Design review of an antibody Fv against a TUDOR domain-containing protein

The target is the hypervirulence associated protein TUDOR domain-containing protein from leotiomyceta, or possibly one domain of it: MPLVVPGLQSNDGGKTSEWMNKLVGKKIGNTSDETTFAKTDLPEQHRVVKPGDMTTMDHNPNRLNVHTSEDGTVEKVTHG

The starting Fv is: VH: QVQLVQSGAEVKKPGASVKVSCKASGYTFTDHAMHWVRQAPGQGLEYMGWINPENGKPNYAQKFQGRVTMTRDTSISTVYMEVRRLRSDDTAVYYCATQGGLFDVWGQGTLVTVSS VL: DIVMTQSPSSLSASVGDRVTITCRASQNIDFYLHWYQHEPGKAPKLLIYAADNLAGGVTSRFSGSGSGTDFTLTISTLQPEDFATYYCLQRYRSPNTFGGGTKVDIK

Co-folded model of the target and the binder:
Amino acid sequence: MPLVVPGLQSNDGGKTSEWMNKLVGKKIGNTSDETTFAKTDLPEQHRVVKPGDMTTMDHNPNRLNVHTSEDGTVEKVTHG
Amino acid sequence: QVQLVQSGAEVKKPGASVKVSCKASGYTFTDHAMHWVRQAPGQGLEYMGWINPENGKPNYAQKFQGRVTMTRDTSISTVYMEVRRLRSDDTAVYYCATQGGLFDVWGQGTLVTVSS
Amino acid sequence: DIVMTQSPSSLSASVGDRVTITCRASQNIDFYLHWYQHEPGKAPKLLIYAADNLAGGVTSRFSGSGSGTDFTLTISTLQPEDFATYYCLQRYRSPNTFGGGTKVDIK
């Protein structure tokens, strides 16, 4: 049961869950493979967020937030 | 498919050094950090640090700063972890691992025994 | 370093019991908390990532909850294969740190 997305109000038609399945455990890089996801394949409205980053005060329900650890591994995604 | 294979067990004397290898296969080696974790007998898991295999830059836990060196050889998809000035309390099983939600793979472990 | 305090350090339980293990971080780590199962002679196995997400191939008897500083791992119906030591790990700030572990033994 790999898919529950805490903290997101997931009436987004499952988009957050789809992106979790695509991204979690991978690194954002130049190409896509089993362990890396190409940055150019992310939605135009996205941001990569590291632990402790200050984010903007705006809320954009279409923006994909890609949360990484310090080593660059995707831990979680949200929309907002 | 994704595999981390470590070098074999080592027996060392206090004051010596040990270098453990970890060979990766089944993914693009330079795309993921390689982490090192150890467990001494009767103790919990202890995080040692990680290396970025693309540029070779390590990040060590403070306890190991100055005694541990992590390096890599991208031509053979291998990371090395060396502990110098060994003490008896460095006796442990040493693991390499990738760490991530859906990509969390561990080597089989390498027992290093330090005895006088 | 962020200190991870696990409770209890050990427990005895019977097959079929519900088991709850807690982990407290010395500072906010958001959701950057992972749970591992470790059996002697084997490599650690990831159970839960990012506080409450089940890792691939892991039975749904395991669940995680919490955020910020307080986190819980729950085993809903303990099975014989679940007798192991469990560790939390934070990946919020370098160096990553493990909790002290919780050994789950047969009663």
């Amino acid at each position: 049961m790999p898919l529950v997305v805490p903290g997101l109000q997931s009436n987004d038609g499952g988009k957050t869950s789809e992106w979790m399945n695509k991204l979690v455990g991978k690194k954002i890089g130049n190409t896509s493979d089993e362990t890396t996801f190409a940055k150019t394949d992310l939605p135009e409205q996205h941001r990569v967020v590291k632990p402790g980053d200050m984010t903007t005060m705006d809320h954009n329900p279409n923006r994909l937030n890609v949360h990484t650890s310090e080593d660059g591994t995707v831990e979680k995604v949200t929309h907002g | 498919q994704v595999q981390l294979v470590q070098s074999g067990a080592e027996v060392k004397k206090p004051g010596a050094s040990v270098k453990v290898s970890c060979k990766a296969s089944g993914y693009t080696f330079t795309d993921h950090a390689m982490h090192w974790v150890r467990q001494a007998p009767g103790q919990g898991l202890e995080y040692m640090g990680w290396i970025n295999p693309e540029n070779g830059k390590p990040n060590y836990a403070q306890k190991f700063q100055g005694r541990v060196t992590m390096t890599r050889d991208t031509s053979i998809s291998t990371v090395y972890m060396e502990v110098r000035r060994l003490r008896s309390d460095d006796t442990a099983v040493y693991y390499c691992a990738t760490q991530g939600g859906l990509f969390d793979v561990w080597g089989q472990g390498t027992l290093v025994t330090v005895s006088s | 370093d962020i200190v991870m305090t696990q409770s209890p350090s050990s427990l005895s339980a019977s097959v079929g019991d519900r088991v709850t293990i807690t982990c407290r971080a010395s500072q906010n780590i958001d959701f950057y908390l992972h749970w591992y199962q470790h059996e002697p002679g084997k490599a650690p196995k990831l159970l839960i990532y990012a506080a409450d997400n089940l890792a691939g191939g892991v039975t749904s008897r395991f669940s995680g909850s919490g955020s910020g500083t307080d986190f819980t791992l729950t085993i809903s119906t303990l099975q014989p294969e679940d007798f192991a030591t469990y560790y939390c790990l934070q990946r919020y700030r370098s160096p990553n740190t493990f909790g002290g572990g919780t050994k789950v033994d047969i009663k």

HC and LC mark the binder's heavy and light chains, each numbered sequentially as shown. All structures and effects on binding are computed, and none has been tested experimentally.

The site includes an acidic stretch of the target, where E70 meets LC S94, D71 meets HC A33, H35 and W50, and E75 meets LC Y32 and H34. LC R91 reaches both D71 and E75. HC CDR1 lies along target D33, T35 and T36, HC CDR3 covers target V24 and G25, and LC aromatic rings rest on target P51, H67 and K76.

Round 1. HC H32Y and HC Q99G together sharply decrease predicted affinity. HC H32, in CDR1, lies against target K26 and T35 and hydrogen-bonds to the T35 backbone, while HC Q99, in CDR3, only grazes target T73. The variant cannot be placed reliably, so its contacts are unknown and neither mutation can be singled out. The starting design stays.

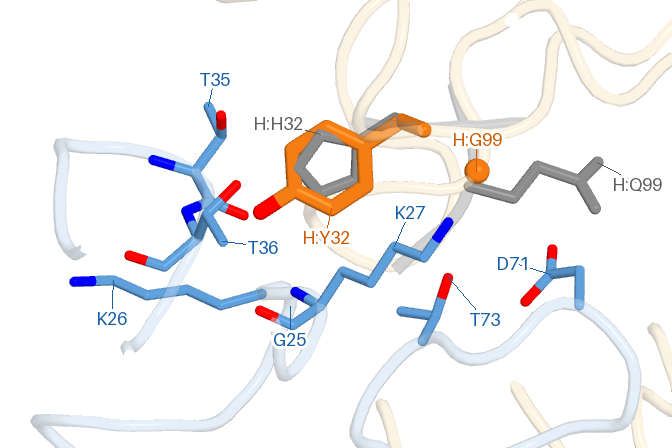
HC H32Y and Q99G are overlaid on the earlier pose near target K26, T35 and T73, with old side chains gray, new ones orange and target residues blue. Only one of the repeated predictions is pictured each time, with dashes for its possible hydrogen bonds; a bond that most other predictions lack is treated as absent in the text.

Round 2. LC N53S leaves predicted affinity about the same. Asparagine and serine both make only marginal contact with target M20 from this CDR2 position. Elsewhere, the HC D31 backbone gains a hydrogen bond to target K27 without evident benefit. The mutation is not kept.

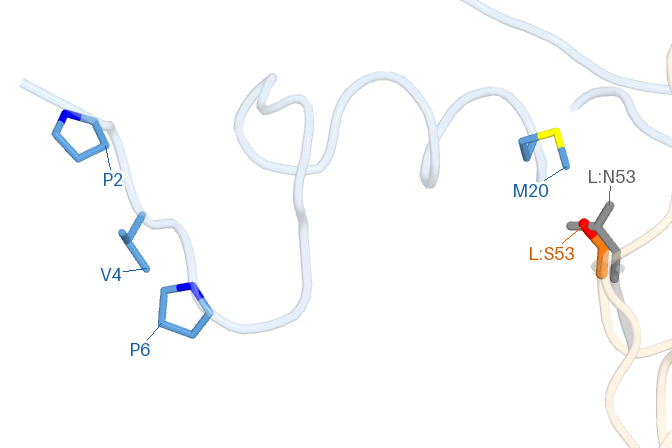
LC N53S is shown with target P2, V4, P6 and M20.

Round 3. With LC F31I, the Fv is expected to be a weaker binder. The CDR1 phenylalanine rests against target H67 and K76, and a shorter, branched side chain may cover them less well than a flat ring. The variant's pose is too uncertain to confirm this, and phenylalanine stays.

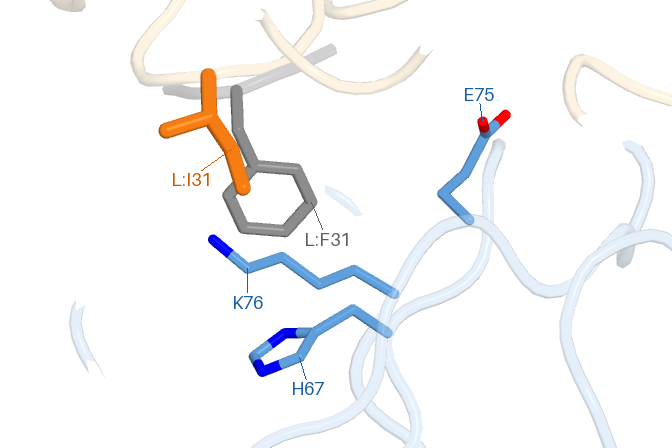
LC F31I is overlaid on the earlier pose beside target H67, E75 and K76.

Round 4. Combining HC P53D with HC G101P increases predicted affinity. In CDR2, aspartate forms a salt bridge with target K27 where proline has no consistent contact. In CDR3, the new proline sits against target V24 and G25, which glycine only brushes. Charge pairing, added nonpolar surface or a stiffer loop could each help, but the mutations are not tested apart. HC Y27 loses its contact with target T35, and HC T28 and D31 lose hydrogen bonds to target D33 and T36, respectively. Both mutations carry forward in the best design so far.

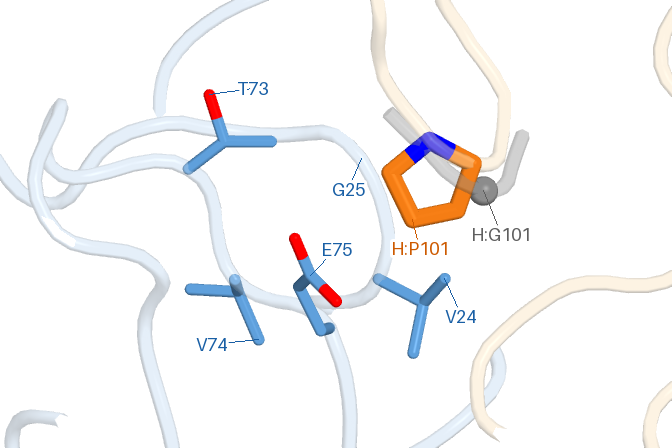
HC G101P is shown with target V24, G25, T73, V74 and E75.

Round 5. HC A33R makes no appreciable difference to predicted affinity. This CDR1 arginine lies against target D71 as alanine does, without forming a salt bridge. The HC D31 backbone gains a hydrogen bond to target K27, but HC D31 no longer rests on target T36, HC H35 loses its bond to target D71, and HC D53 loses its bridge to target K27. These changes may offset one another, and alanine stays.

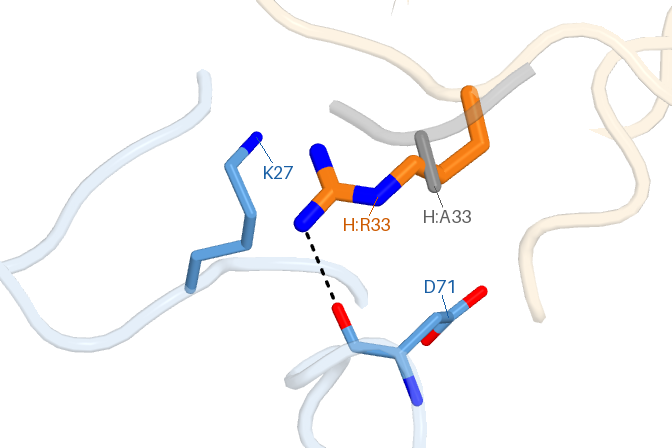
HC A33R is shown with target K27 and D71.

Round 6. HC E54Y decreases predicted affinity. In the best design so far, this CDR2 glutamate forms a salt bridge with target K27, whereas tyrosine finds no lasting partner. Losing negative charge beside the lysine is the likely cost, and the mutation is dropped.

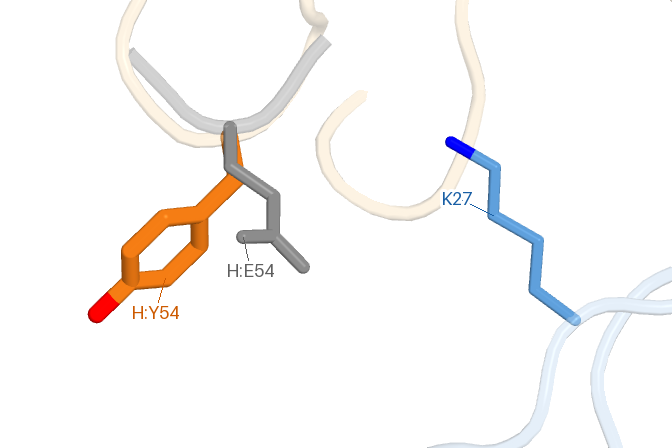
HC E54Y is shown with target K27.

Round 7. LC R91G is expected to make a much weaker binder. The CDR3 arginine hydrogen-bonds to target S69 and forms salt bridges with target D71 and E75. Glycine offers neither reach nor charge, which probably leaves these acids poorly compensated, although no dependable pose emerges. Arginine stays.

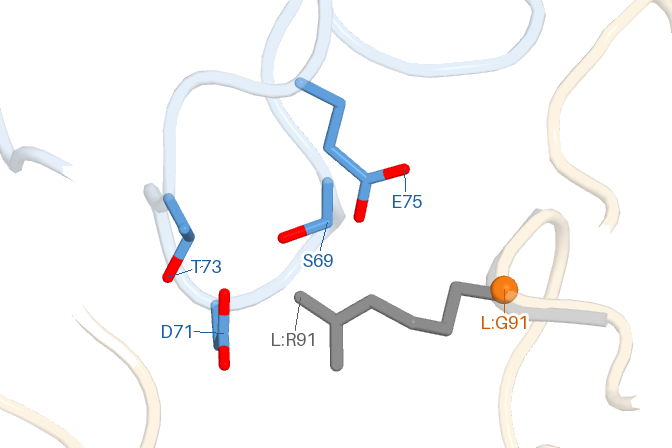
LC R91G is overlaid on the earlier pose near target S69, D71, T73 and E75.

Round 8. With HC W50H and LC F31Q, predicted affinity decreases greatly. The HC CDR2 tryptophan contacts target D71, and the LC phenylalanine covers target H67 and K76. Both replacements are smaller and more polar, and their contacts cannot be modeled with confidence. Lost aromatic surface would fit round 3, but each mutation's share is unknown. Neither is kept.

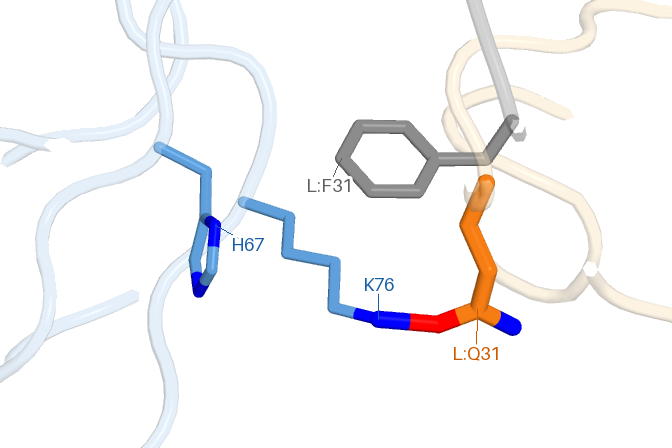
LC F31Q is shown with target H67 and K76.

Round 9. The LC N53Y variant is expected to be a stronger binder. Where asparagine just reaches target M20, tyrosine lies against both M20 and K76. Its ring likely spans a gap to the methionine and the lysine's aliphatic stem that asparagine, like the serine of round 2, leaves open. This becomes the best design so far.

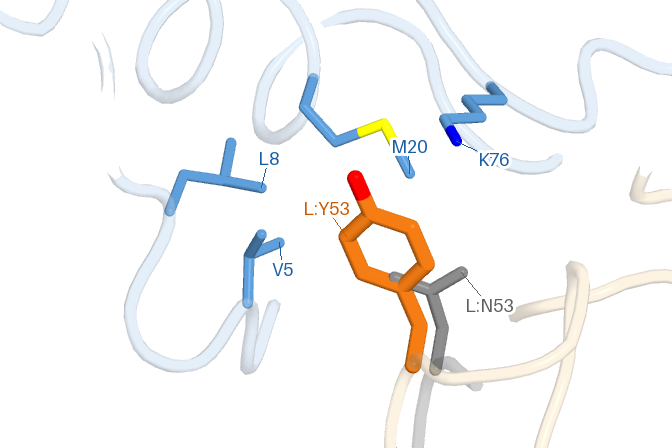
LC N53Y is shown with target V5, L8, M20 and K76.

Round 10. After HC L102Q, predicted affinity is essentially unchanged. Glutamine preserves the CDR3 leucine's contact with target V24, suggesting that its methylene groups supply enough surface despite the polar tip. Leucine is retained.

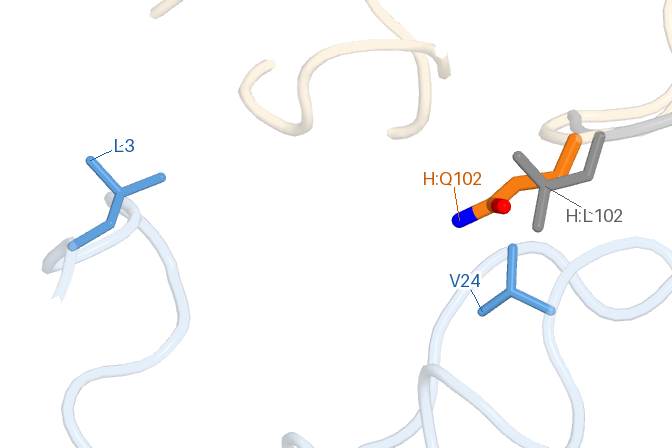
HC L102Q is shown with target L3 and V24.

Round 11. Pairing LC Y32R with LC Y49H decreases predicted affinity. The CDR1 arginine keeps the contact with target P51 and the hydrogen bond to the T68 backbone, adding a bond to the target V49 backbone and a salt bridge with E75. However, the tyrosine's packing against target T68, S69 and E75 is gone. In the framework, histidine only skims target V24 and E75, where tyrosine rests on V24. LC Y92 also lets go of target P51 and G52. The new polar contacts apparently do not repay these combined losses, and both tyrosines stay.

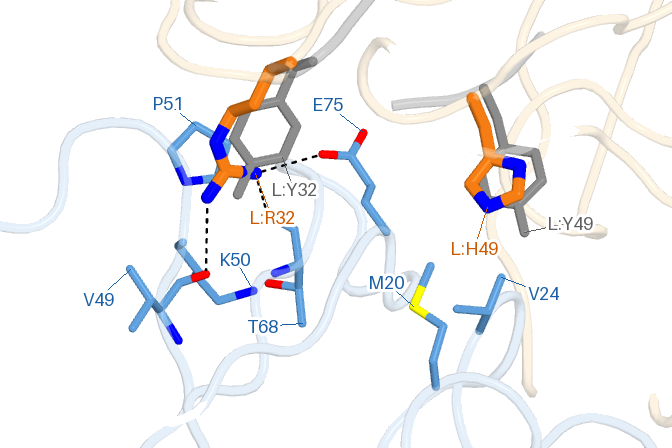
LC Y32R and Y49H are shown with target V24, V49, P51, T68 and E75.

Round 12. An Fv with LC Y32F and LC R91G is expected to be a far weaker binder. It lacks the hydroxyl that likely bonds to the target T68 backbone, as well as the arginine that engages target S69, D71 and E75, and its placement is unresolved. LC R91G alone is already very costly in round 7, so little is learned about the hydroxyl. Both mutations are dropped.

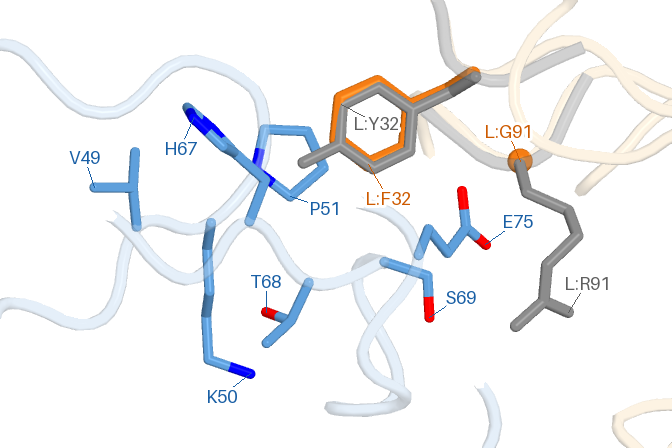
LC Y32F and R91G are shown with target P51, T68, S69 and E75.

Round 13. LC S94D brings a large decrease in predicted affinity. The CDR3 serine's backbone hydrogen bond to target E70 gives way to a carboxylate close to that glutamate, making repulsion the likely cause. LC Y92 also loses its bond to the target G52 backbone, while HC H32 gains contact with target K26. Serine stays.

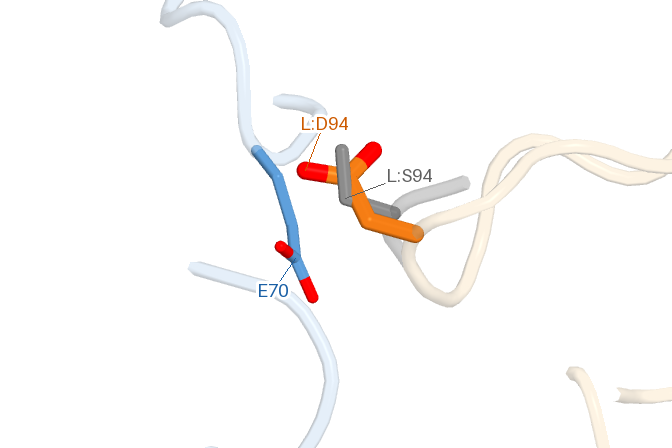
LC S94D is shown with target E70.

Round 14. With HC T28S and HC N52S, predicted affinity increases. The CDR1 position trades a glancing contact with target D33 for one with T35, and the CDR2 position has no consistent target contact before or after. The contacts do not explain the gain. Both serines enter the best design so far.

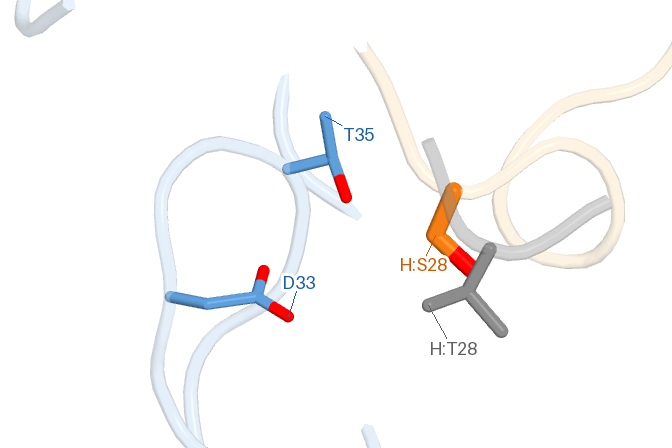
HC T28S is shown with target D33 and T35.

Round 15. LC S94Y is expected to give a much weaker binder. Serine hydrogen-bonds to target E70 through both backbone and side chain, while tyrosine hardly meets it. Together with round 13, this suggests that the position needs a small, uncharged hydrogen-bond donor. The mutation is dropped.

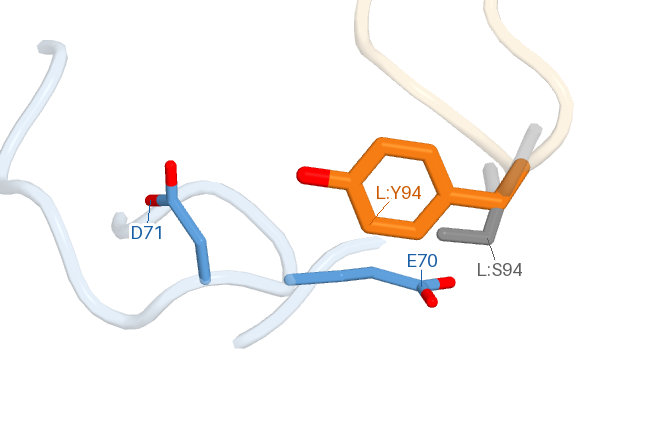
LC S94Y is shown with target E70 and D71.

Round 16. LC Y53A with LC R91F decreases predicted affinity steeply. Alanine removes the ring that covers target M20 and K76, and phenylalanine cannot reproduce the arginine's polar bonds to target S69, D71 and E75. No trustworthy pose results. Rounds 7 and 9 suggest that both losses could matter, and neither mutation is kept.

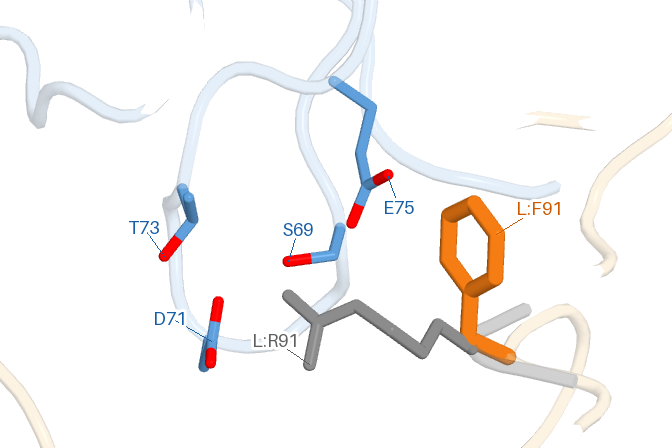
LC R91F is overlaid on the earlier pose near target S69, D71, T73 and E75.

The best design overall comes from round 14 and carries HC T28S, N52S, P53D and G101P with LC N53Y: VH: QVQLVQSGAEVKKPGASVKVSCKASGYSFTDHAMHWVRQAPGQGLEYMGWISDENGKPNYAQKFQGRVTMTRDTSISTVYMEVRRLRSDDTAVYYCATQGPLFDVWGQGTLVTVSS VL: DIVMTQSPSSLSASVGDRVTITCRASQNIDFYLHWYQHEPGKAPKLLIYAADYLAGGVTSRFSGSGSGTDFTLTISTLQPEDFATYYCLQRYRSPNTFGGGTKVDIK

It is expected to be a much stronger binder than the starting Fv, though its interface is modeled with only moderate confidence.

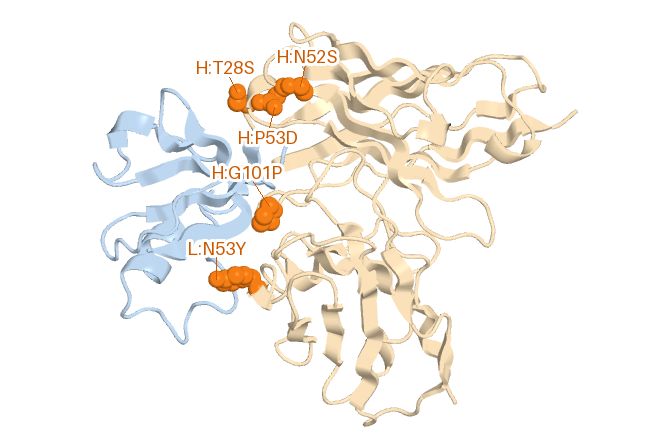
The final complex shows the target in pale blue and the binder in pale orange, with side chains that differ from the start as orange spheres.

The predictions favor a binder that matches the target's acidic stretch, with arginine at LC 91 for D71 and E75 and a small, neutral donor at LC 94 for E70. They favor aromatic rings at LC 31 and LC 53 over target H67, K76 and M20, and negative charge in HC CDR2 near target K27, although only HC D53 holds that salt bridge in the final model. Support for HC P101, D53, H32 and W50, the new HC serines, and LC Y32 and Y49 comes from paired mutations and is less certain. HC 33 tolerates arginine and HC 102 tolerates glutamine, without predicted gain. The models argue against removing LC R91 or HC E54, placing an acid or a bulky ring at LC 94, and trading interface aromatics for smaller or more polar side chains.